Biochemist: Which surface of the target does this minibinder cover?

Structural biologist: The target is an HNH domain-containing protein from Bacillaceae, possibly just one domain of it. The binder lies across a strand and its neighbouring helices, a surface rich in lysine, arginine and histidine. The structures and effects on binding are all computed, so treat them as plausible guesses rather than measurements.

Biochemist: The target sequence is: MRLDLEPVRSVAKPNHKRQSKLRAQRGKFPNAVRAEIKKHFQDTCQECGGKGIHIHHVQPKGSGVGRGVFTNGLLLCNKCHRWIHDEPSQKRLKYWQEVFRKKHGPNYYKDYEDLKREAWEKSNALGN

The starting binder is: QSEEEIREELDELFEQLRELVREVDPDAIDEANDFIRAIRDNKGLSKEERLEAAAYVIDNISYPPSELYDLLEKIVEVAAQQ

Backbone model:
Amino acid sequence: MRLDLEPVRSVAKPNHKRQSKLRAQRGKFPNAVRAEIKKHFQDTCQECGGKGIHIHHVQPKGSGVGRGVFTNGLLLCNKCHRWIHDEPSQKRLKYWQEVFRKKHGPNYYKDYEDLKREAWEKSNALGN
Amino acid sequence: QSEEEIREELDELFEQLRELVREVDPDAIDEANDFIRAIRDNKGLSKEERLEAAAYVIDNISYPPSELYDLLEKIVEVAAQQ
């Protein structure tokens, strides 16, 4: 071995920038998913009944785990989307999380890659 | 009120948007740049179309601050004058 440069986990210095970018990409709602969410809610803000234009991550993207999947998107107008993020008690944020959890199950915010990884981790823990 | 004056004001606001996005959520800079190009290249967009483009940026920001909403609203307002 003549890798005189990378002994510790050799090549695998944590790539925080790459991992952060990949995680951010999975948190984005693809345009087709955005269209399906808007159609599902009939272009209607679910808080006030006005015109919906924002797709709110019910499990926030900034939590590191909220994915851009259909079952994590709630349609809101500009005012309600701004308010739900600014409201200090987080009462409405948590309300919608519970609604979505009940409707779609506890994995409502996860994509296939999350579920595959969790299944692998569970298998390895049992097989240790 | 000239087209050039509007574009100069937009260019300044676009730089403010890039700076704010870099501060708040740098992983969304590509979405901010896509929005900037959409506004710059499509002078005939309706207000609704501009608001939807702005919403896309906000939706891709983790914990978007009120300042971001205000800035995007200003850009939409100024862009409507082009």

Each step edits the parent, the best design so far. What happens with E48A, E52H and P64A together?

Structural biologist: Predicted binding is reduced. In the binder's third helix, A48 gives up a marginal contact with target K51, while H52 gains a hydrogen bond to target K38 and touches I53. In the following loop, A64 loses the proline's contact with target H85, and nearby binder residues lose contacts too. That loop may have loosened, but the three edits cannot be separated.

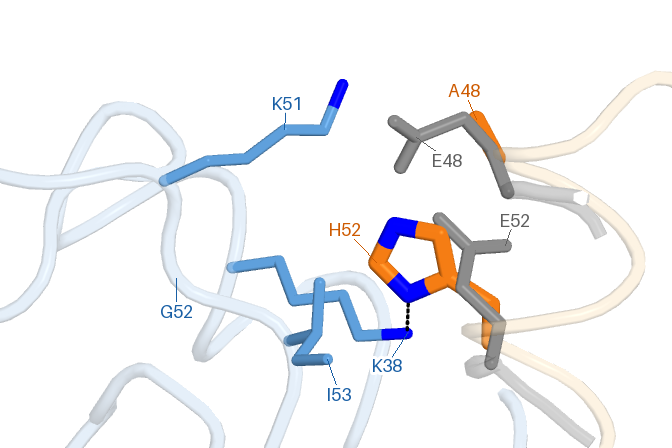
Binder edits E52H and E48A near target K38, K51 and I53, with old side chains gray, new ones orange and target residues blue. The close-ups each come from a single predicted structure, whose polar contacts are dashed; the text follows the consensus of the predictions, so the two can differ.

Biochemist: What about Y69H, in the fourth helix?

Structural biologist: It scores below the parent. The tyrosine hydrogen-bonds to target H81 and lies against R82. Histidine stays against R82 but bonds to target N78 instead, probably because it is too short to reach H81.

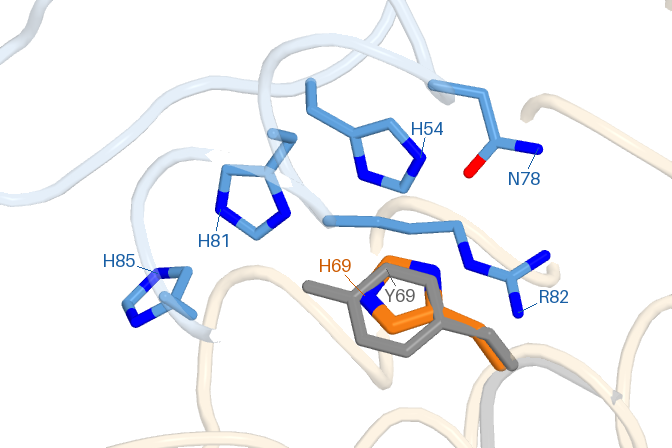
Y69H with target N78, H81 and R82.

Biochemist: And D59E, in the third helix?

Structural biologist: That is expected to hurt. The aspartate forms a salt bridge with target R34, hydrogen-bonds to H54 and the I55 backbone, and nestles against both H54 and I55. Glutamate keeps the bridge and the backbone bond but loses the rest. The charge is the same, so the extra length seems to spoil the fit.

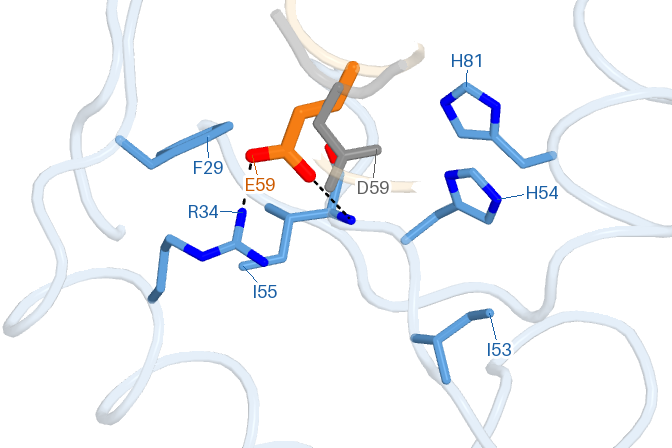
D59E with target R34, H54 and I55.

Biochemist: How does S62D fare, in the loop after that helix?

Structural biologist: Predicted binding is improved, and this becomes the parent. Serine makes one hydrogen bond, to the backbone of target G62. Aspartate bonds to the backbones of both K61 and G62, rests against target P60 and K61, and reaches target H85 through its own backbone. A carboxylate can accept several hydrogen bonds, which plausibly suits this stretch of backbone.

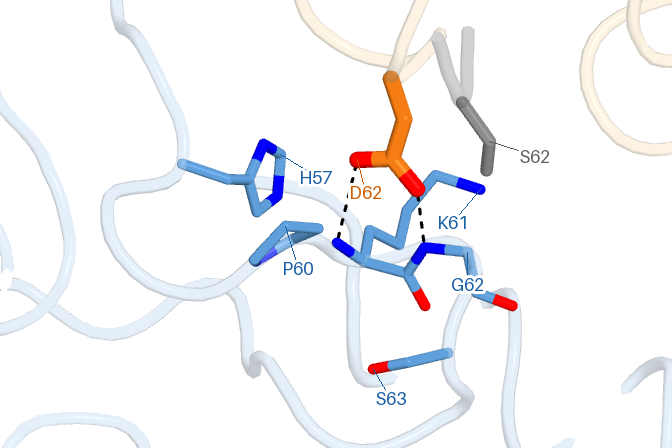
S62D with target P60, K61 and G62.

Biochemist: Then D62E at the same position?

Structural biologist: Predicted binding is essentially unchanged, so D62 stays. Glutamate loses the bond to target H85 but keeps those to the K61 and G62 backbones. This loop apparently accommodates either length of acid.

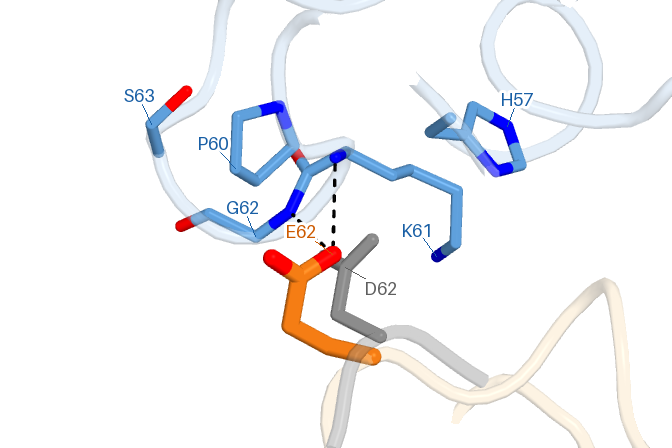
D62E with target P60, K61 and G62.

Biochemist: What do E31D, Y63L and Y69F do together?

Structural biologist: They score far below the parent. In the binder's second helix, D31 keeps the salt bridge to target K28 but fits against it less closely. Loop position 63 is peripheral with either residue. F69 still lies against target H81 and R82 but cannot hydrogen-bond to H81. That missing bond is a suspect, though this step does not isolate it.

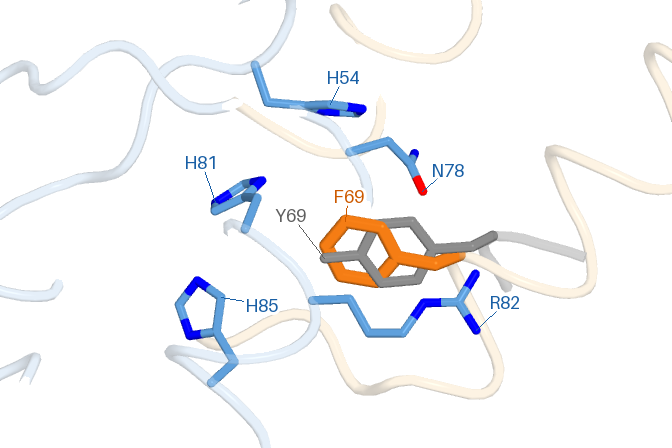
Y69F with target H81, R82 and H85.

Biochemist: And Y69A alone?

Structural biologist: Predicted binding is sharply reduced. Alanine loses the bond to target H81 and only grazes R82, while binder I58 slips off target H54. Removing the ring probably leaves a gap in the interface.

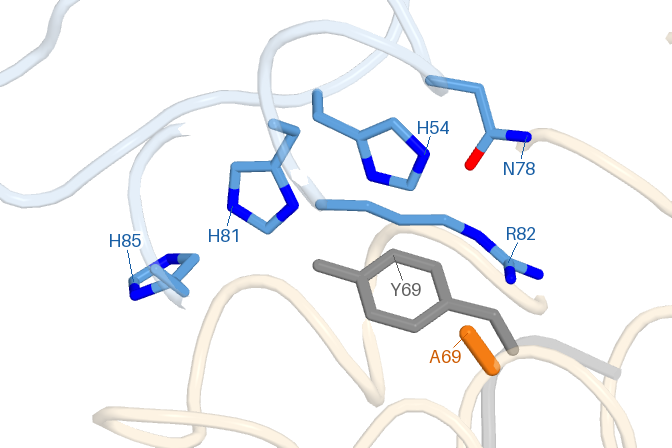
Y69A with target H54, H81 and R82.

Biochemist: How about E48W, N60S and Y69K?

Structural biologist: That combination is expected to hurt badly. The variant cannot be placed reliably on the target, so its contacts are unknown. In the parent, N60 ends the third helix against target K28, and E48 is peripheral. A lysine at 69 might be repelled by target R82, but any of the three could contribute.

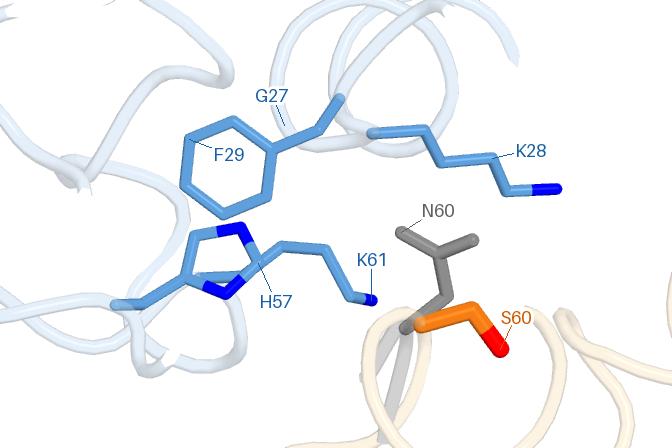
N60S near target K28 and F29, with the variant laid onto the parent's pose.

Biochemist: What does D70G do, in the fourth helix?

Structural biologist: It scores below the parent. The salt bridge to target R82 disappears, as does the bond from binder E73 to target N78. Glycine also tends to destabilize helices, which may add to the cost.

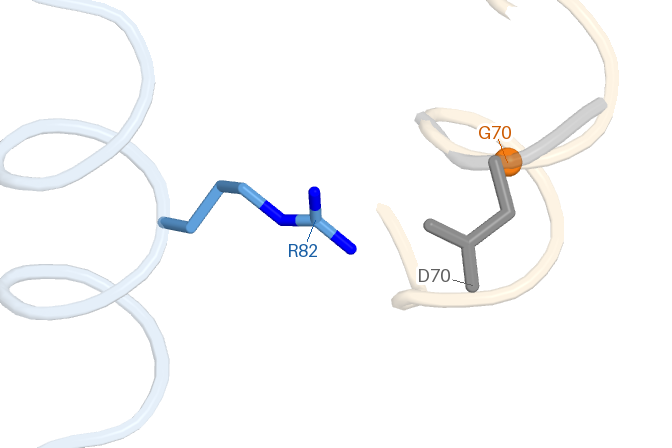
D70G with target R82.

Biochemist: And L72F, further along that helix?

Structural biologist: This one scores above the parent and is carried forward. Neither side chain makes a lasting target contact here, and binder E73 loses its bond to target N78, so the contacts do not explain the gain. The larger ring may help the binder's own packing.

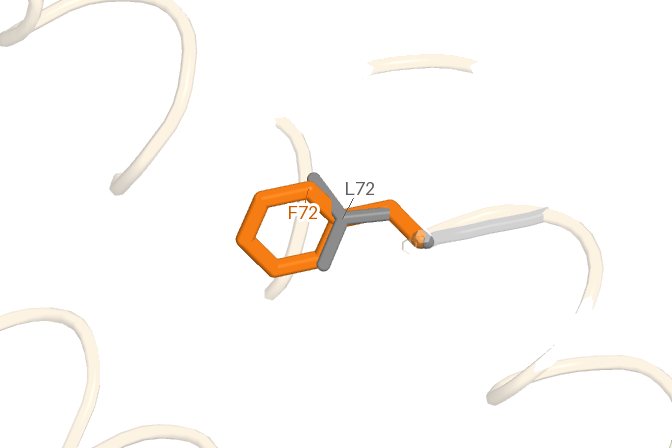
L72F, with no target residue close enough to be drawn.

Biochemist: What about E31F?

Structural biologist: Predicted binding is reduced. Phenylalanine still leans on target K28 but cannot form the glutamate's salt bridge. Nonpolar contact with that lysine seems a poor substitute for charge pairing.

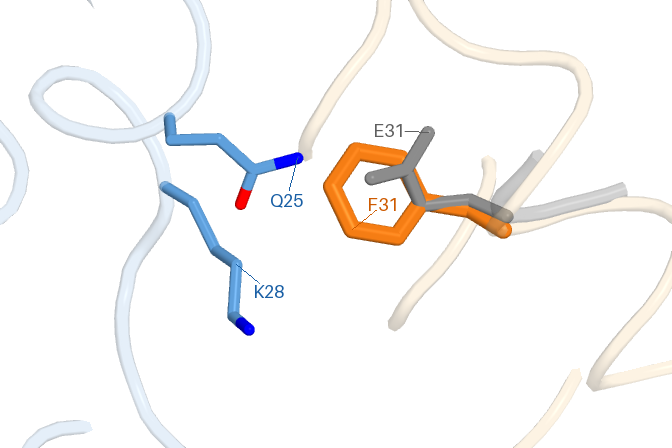
E31F with target Q25 and K28.

Biochemist: And L51E, in the third helix?

Structural biologist: It scores about level with the parent and is not kept. Leucine only brushes target I53, and glutamate brushes I53 and target K51 without forming a salt bridge. The position seems too peripheral for this swap to matter.

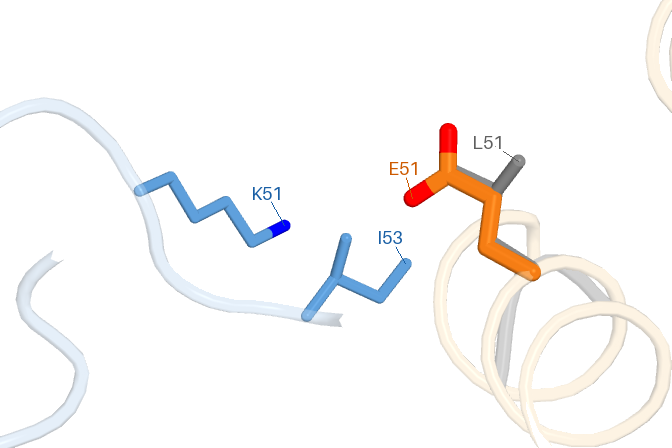
L51E with target K51 and I53.

Biochemist: What happens with D59Q?

Structural biologist: Predicted binding is greatly reduced. Glutamine still bonds to the target's I55 backbone but loses the R34 salt bridge and the H54 contacts. Binder E52 also loses a bridge to R34. Glutamate, of similar length, cost less, which suggests that charge matters here as well as size.

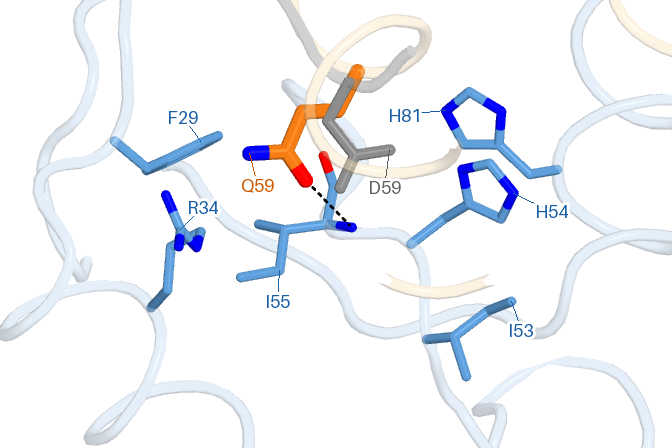
D59Q with target R34, H54 and I55.

Biochemist: And Y69F by itself?

Structural biologist: It scores far below the parent. The ring remains against target H81 and R82, but the hydrogen bond to H81 is gone. Only the hydroxyl has been removed, so that group looks crucial. This edit could well account for the earlier drop alongside E31D and Y63L.

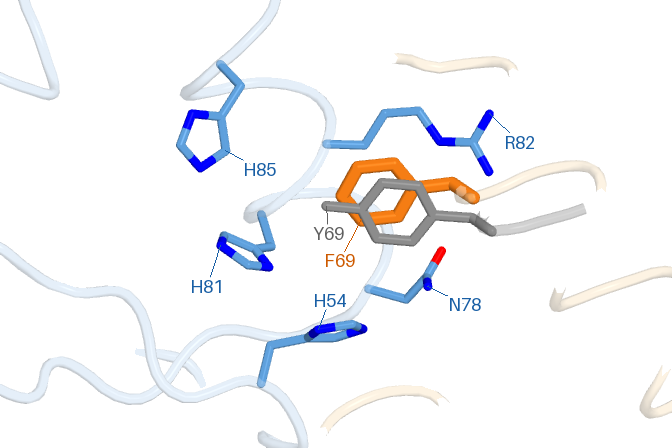
Y69F alone, with target H81 and R82.

Biochemist: How does E73V fare, in the fourth helix?

Structural biologist: It is expected to hurt. In this parent, E73 forms a salt bridge with target R82, whereas valine makes no lasting contact. A short, nonpolar side chain presumably offers little to this polar patch, and valine is also less suited to a helix.

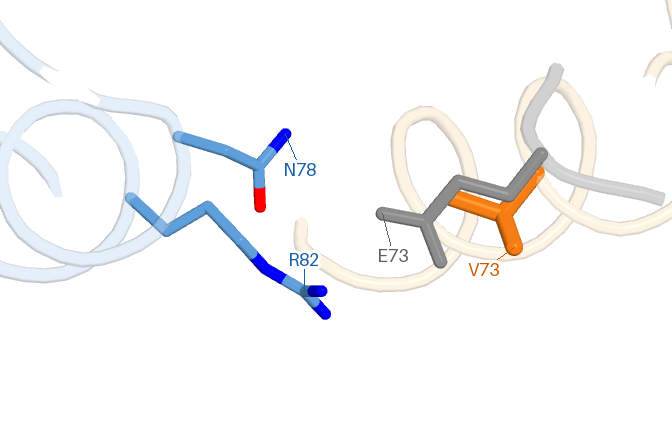
E73V with target N78 and R82.

Biochemist: What about D11L, E31D and F35M together?

Structural biologist: Predicted binding is improved, and all three enter the parent. D31 keeps the salt bridge to target K28. Positions 11 and 35, in the first and second helices, have no lasting target contact before or after. Elsewhere, binder D62 gains a salt bridge to target K61, F72 meets target I53, and the Y69 backbone bonds to target N78. Binder E73 loses its bridge to target R82, and D59 its backbone bond to target H57. The binder may settle a little differently, but no single edit can take the credit.

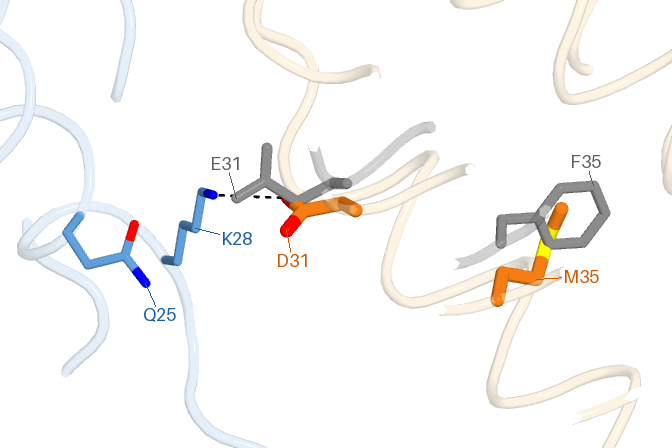
E31D and F35M, with target Q25 and K28.

Biochemist: And E73Q?

Structural biologist: Predicted binding is about unchanged, so E73 stays. The glutamate now hydrogen-bonds to target N78, which glutamine only skims. With the R82 bridge already absent from this parent, there may be little to lose by dropping the charge.

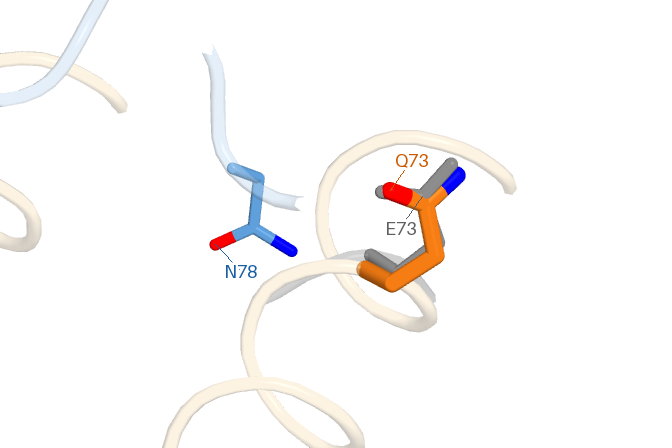
E73Q with target N78.

Biochemist: What does D59M do?

Structural biologist: It scores far below the parent. Methionine touches target R34 and I55 but makes none of the aspartate's polar bonds. The binder shifts, and its D62 loses the bridge to target K61. Nonpolar bulk apparently cannot replace that network.

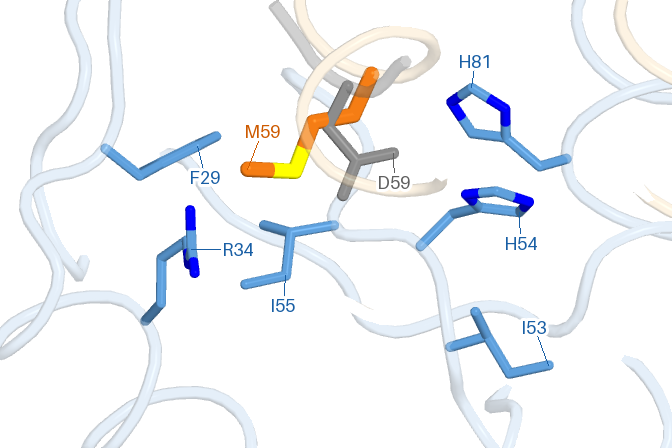
D59M with target R34, H54 and I55.

Biochemist: Which design comes out best overall?

Structural biologist: The one carrying D11L, E31D, F35M, S62D and L72F. It scores far above the start, and its interface is predicted with confidence.

Its sequence is: QSEEEIREELLELFEQLRELVREVDPDAIDDANDMIRAIRDNKGLSKEERLEAAAYVIDNIDYPPSELYDLFEKIVEVAAQQ

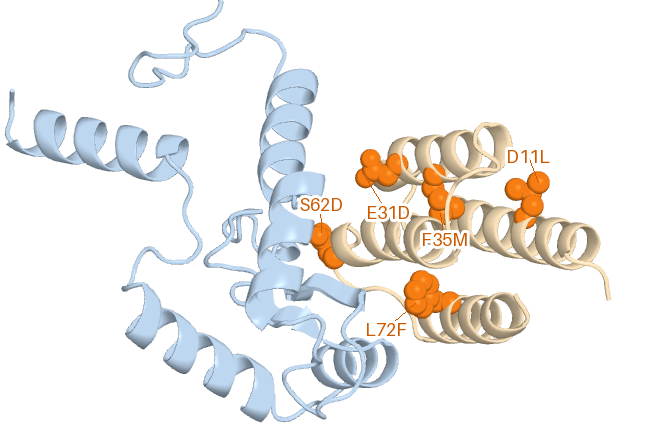
The final complex, with the target pale blue, the binder pale orange and side chains that differ from the start as orange spheres.

Biochemist: So what does this target want from a binder?

Structural biologist: The predictions favor two anchors above all. One is aspartate at binder position 59, short and charged, engaging target R34, H54 and I55. The other is tyrosine at 69, with its ring against target H81 and R82 and its hydroxyl bonded to H81.

Around them, they favor acids facing the target's basic residues: binder 31 at K28, 62 at K61 and the adjoining backbone, and 70 at R82. Either acid length serves at 62, and glutamate or glutamine at 73. Phenylalanine is preferred to leucine at 72, where it ends up against target I53, H54 and N78. Binder E52, which pairs with target R34 and K38, and P64, which rests on target H85, belong to the final interface but were never edited singly.

The predictions argue against lengthening or neutralizing D59, replacing Y69 even with phenylalanine, or trading the acids at 31, 70 and 73 for nonpolar residues or glycine.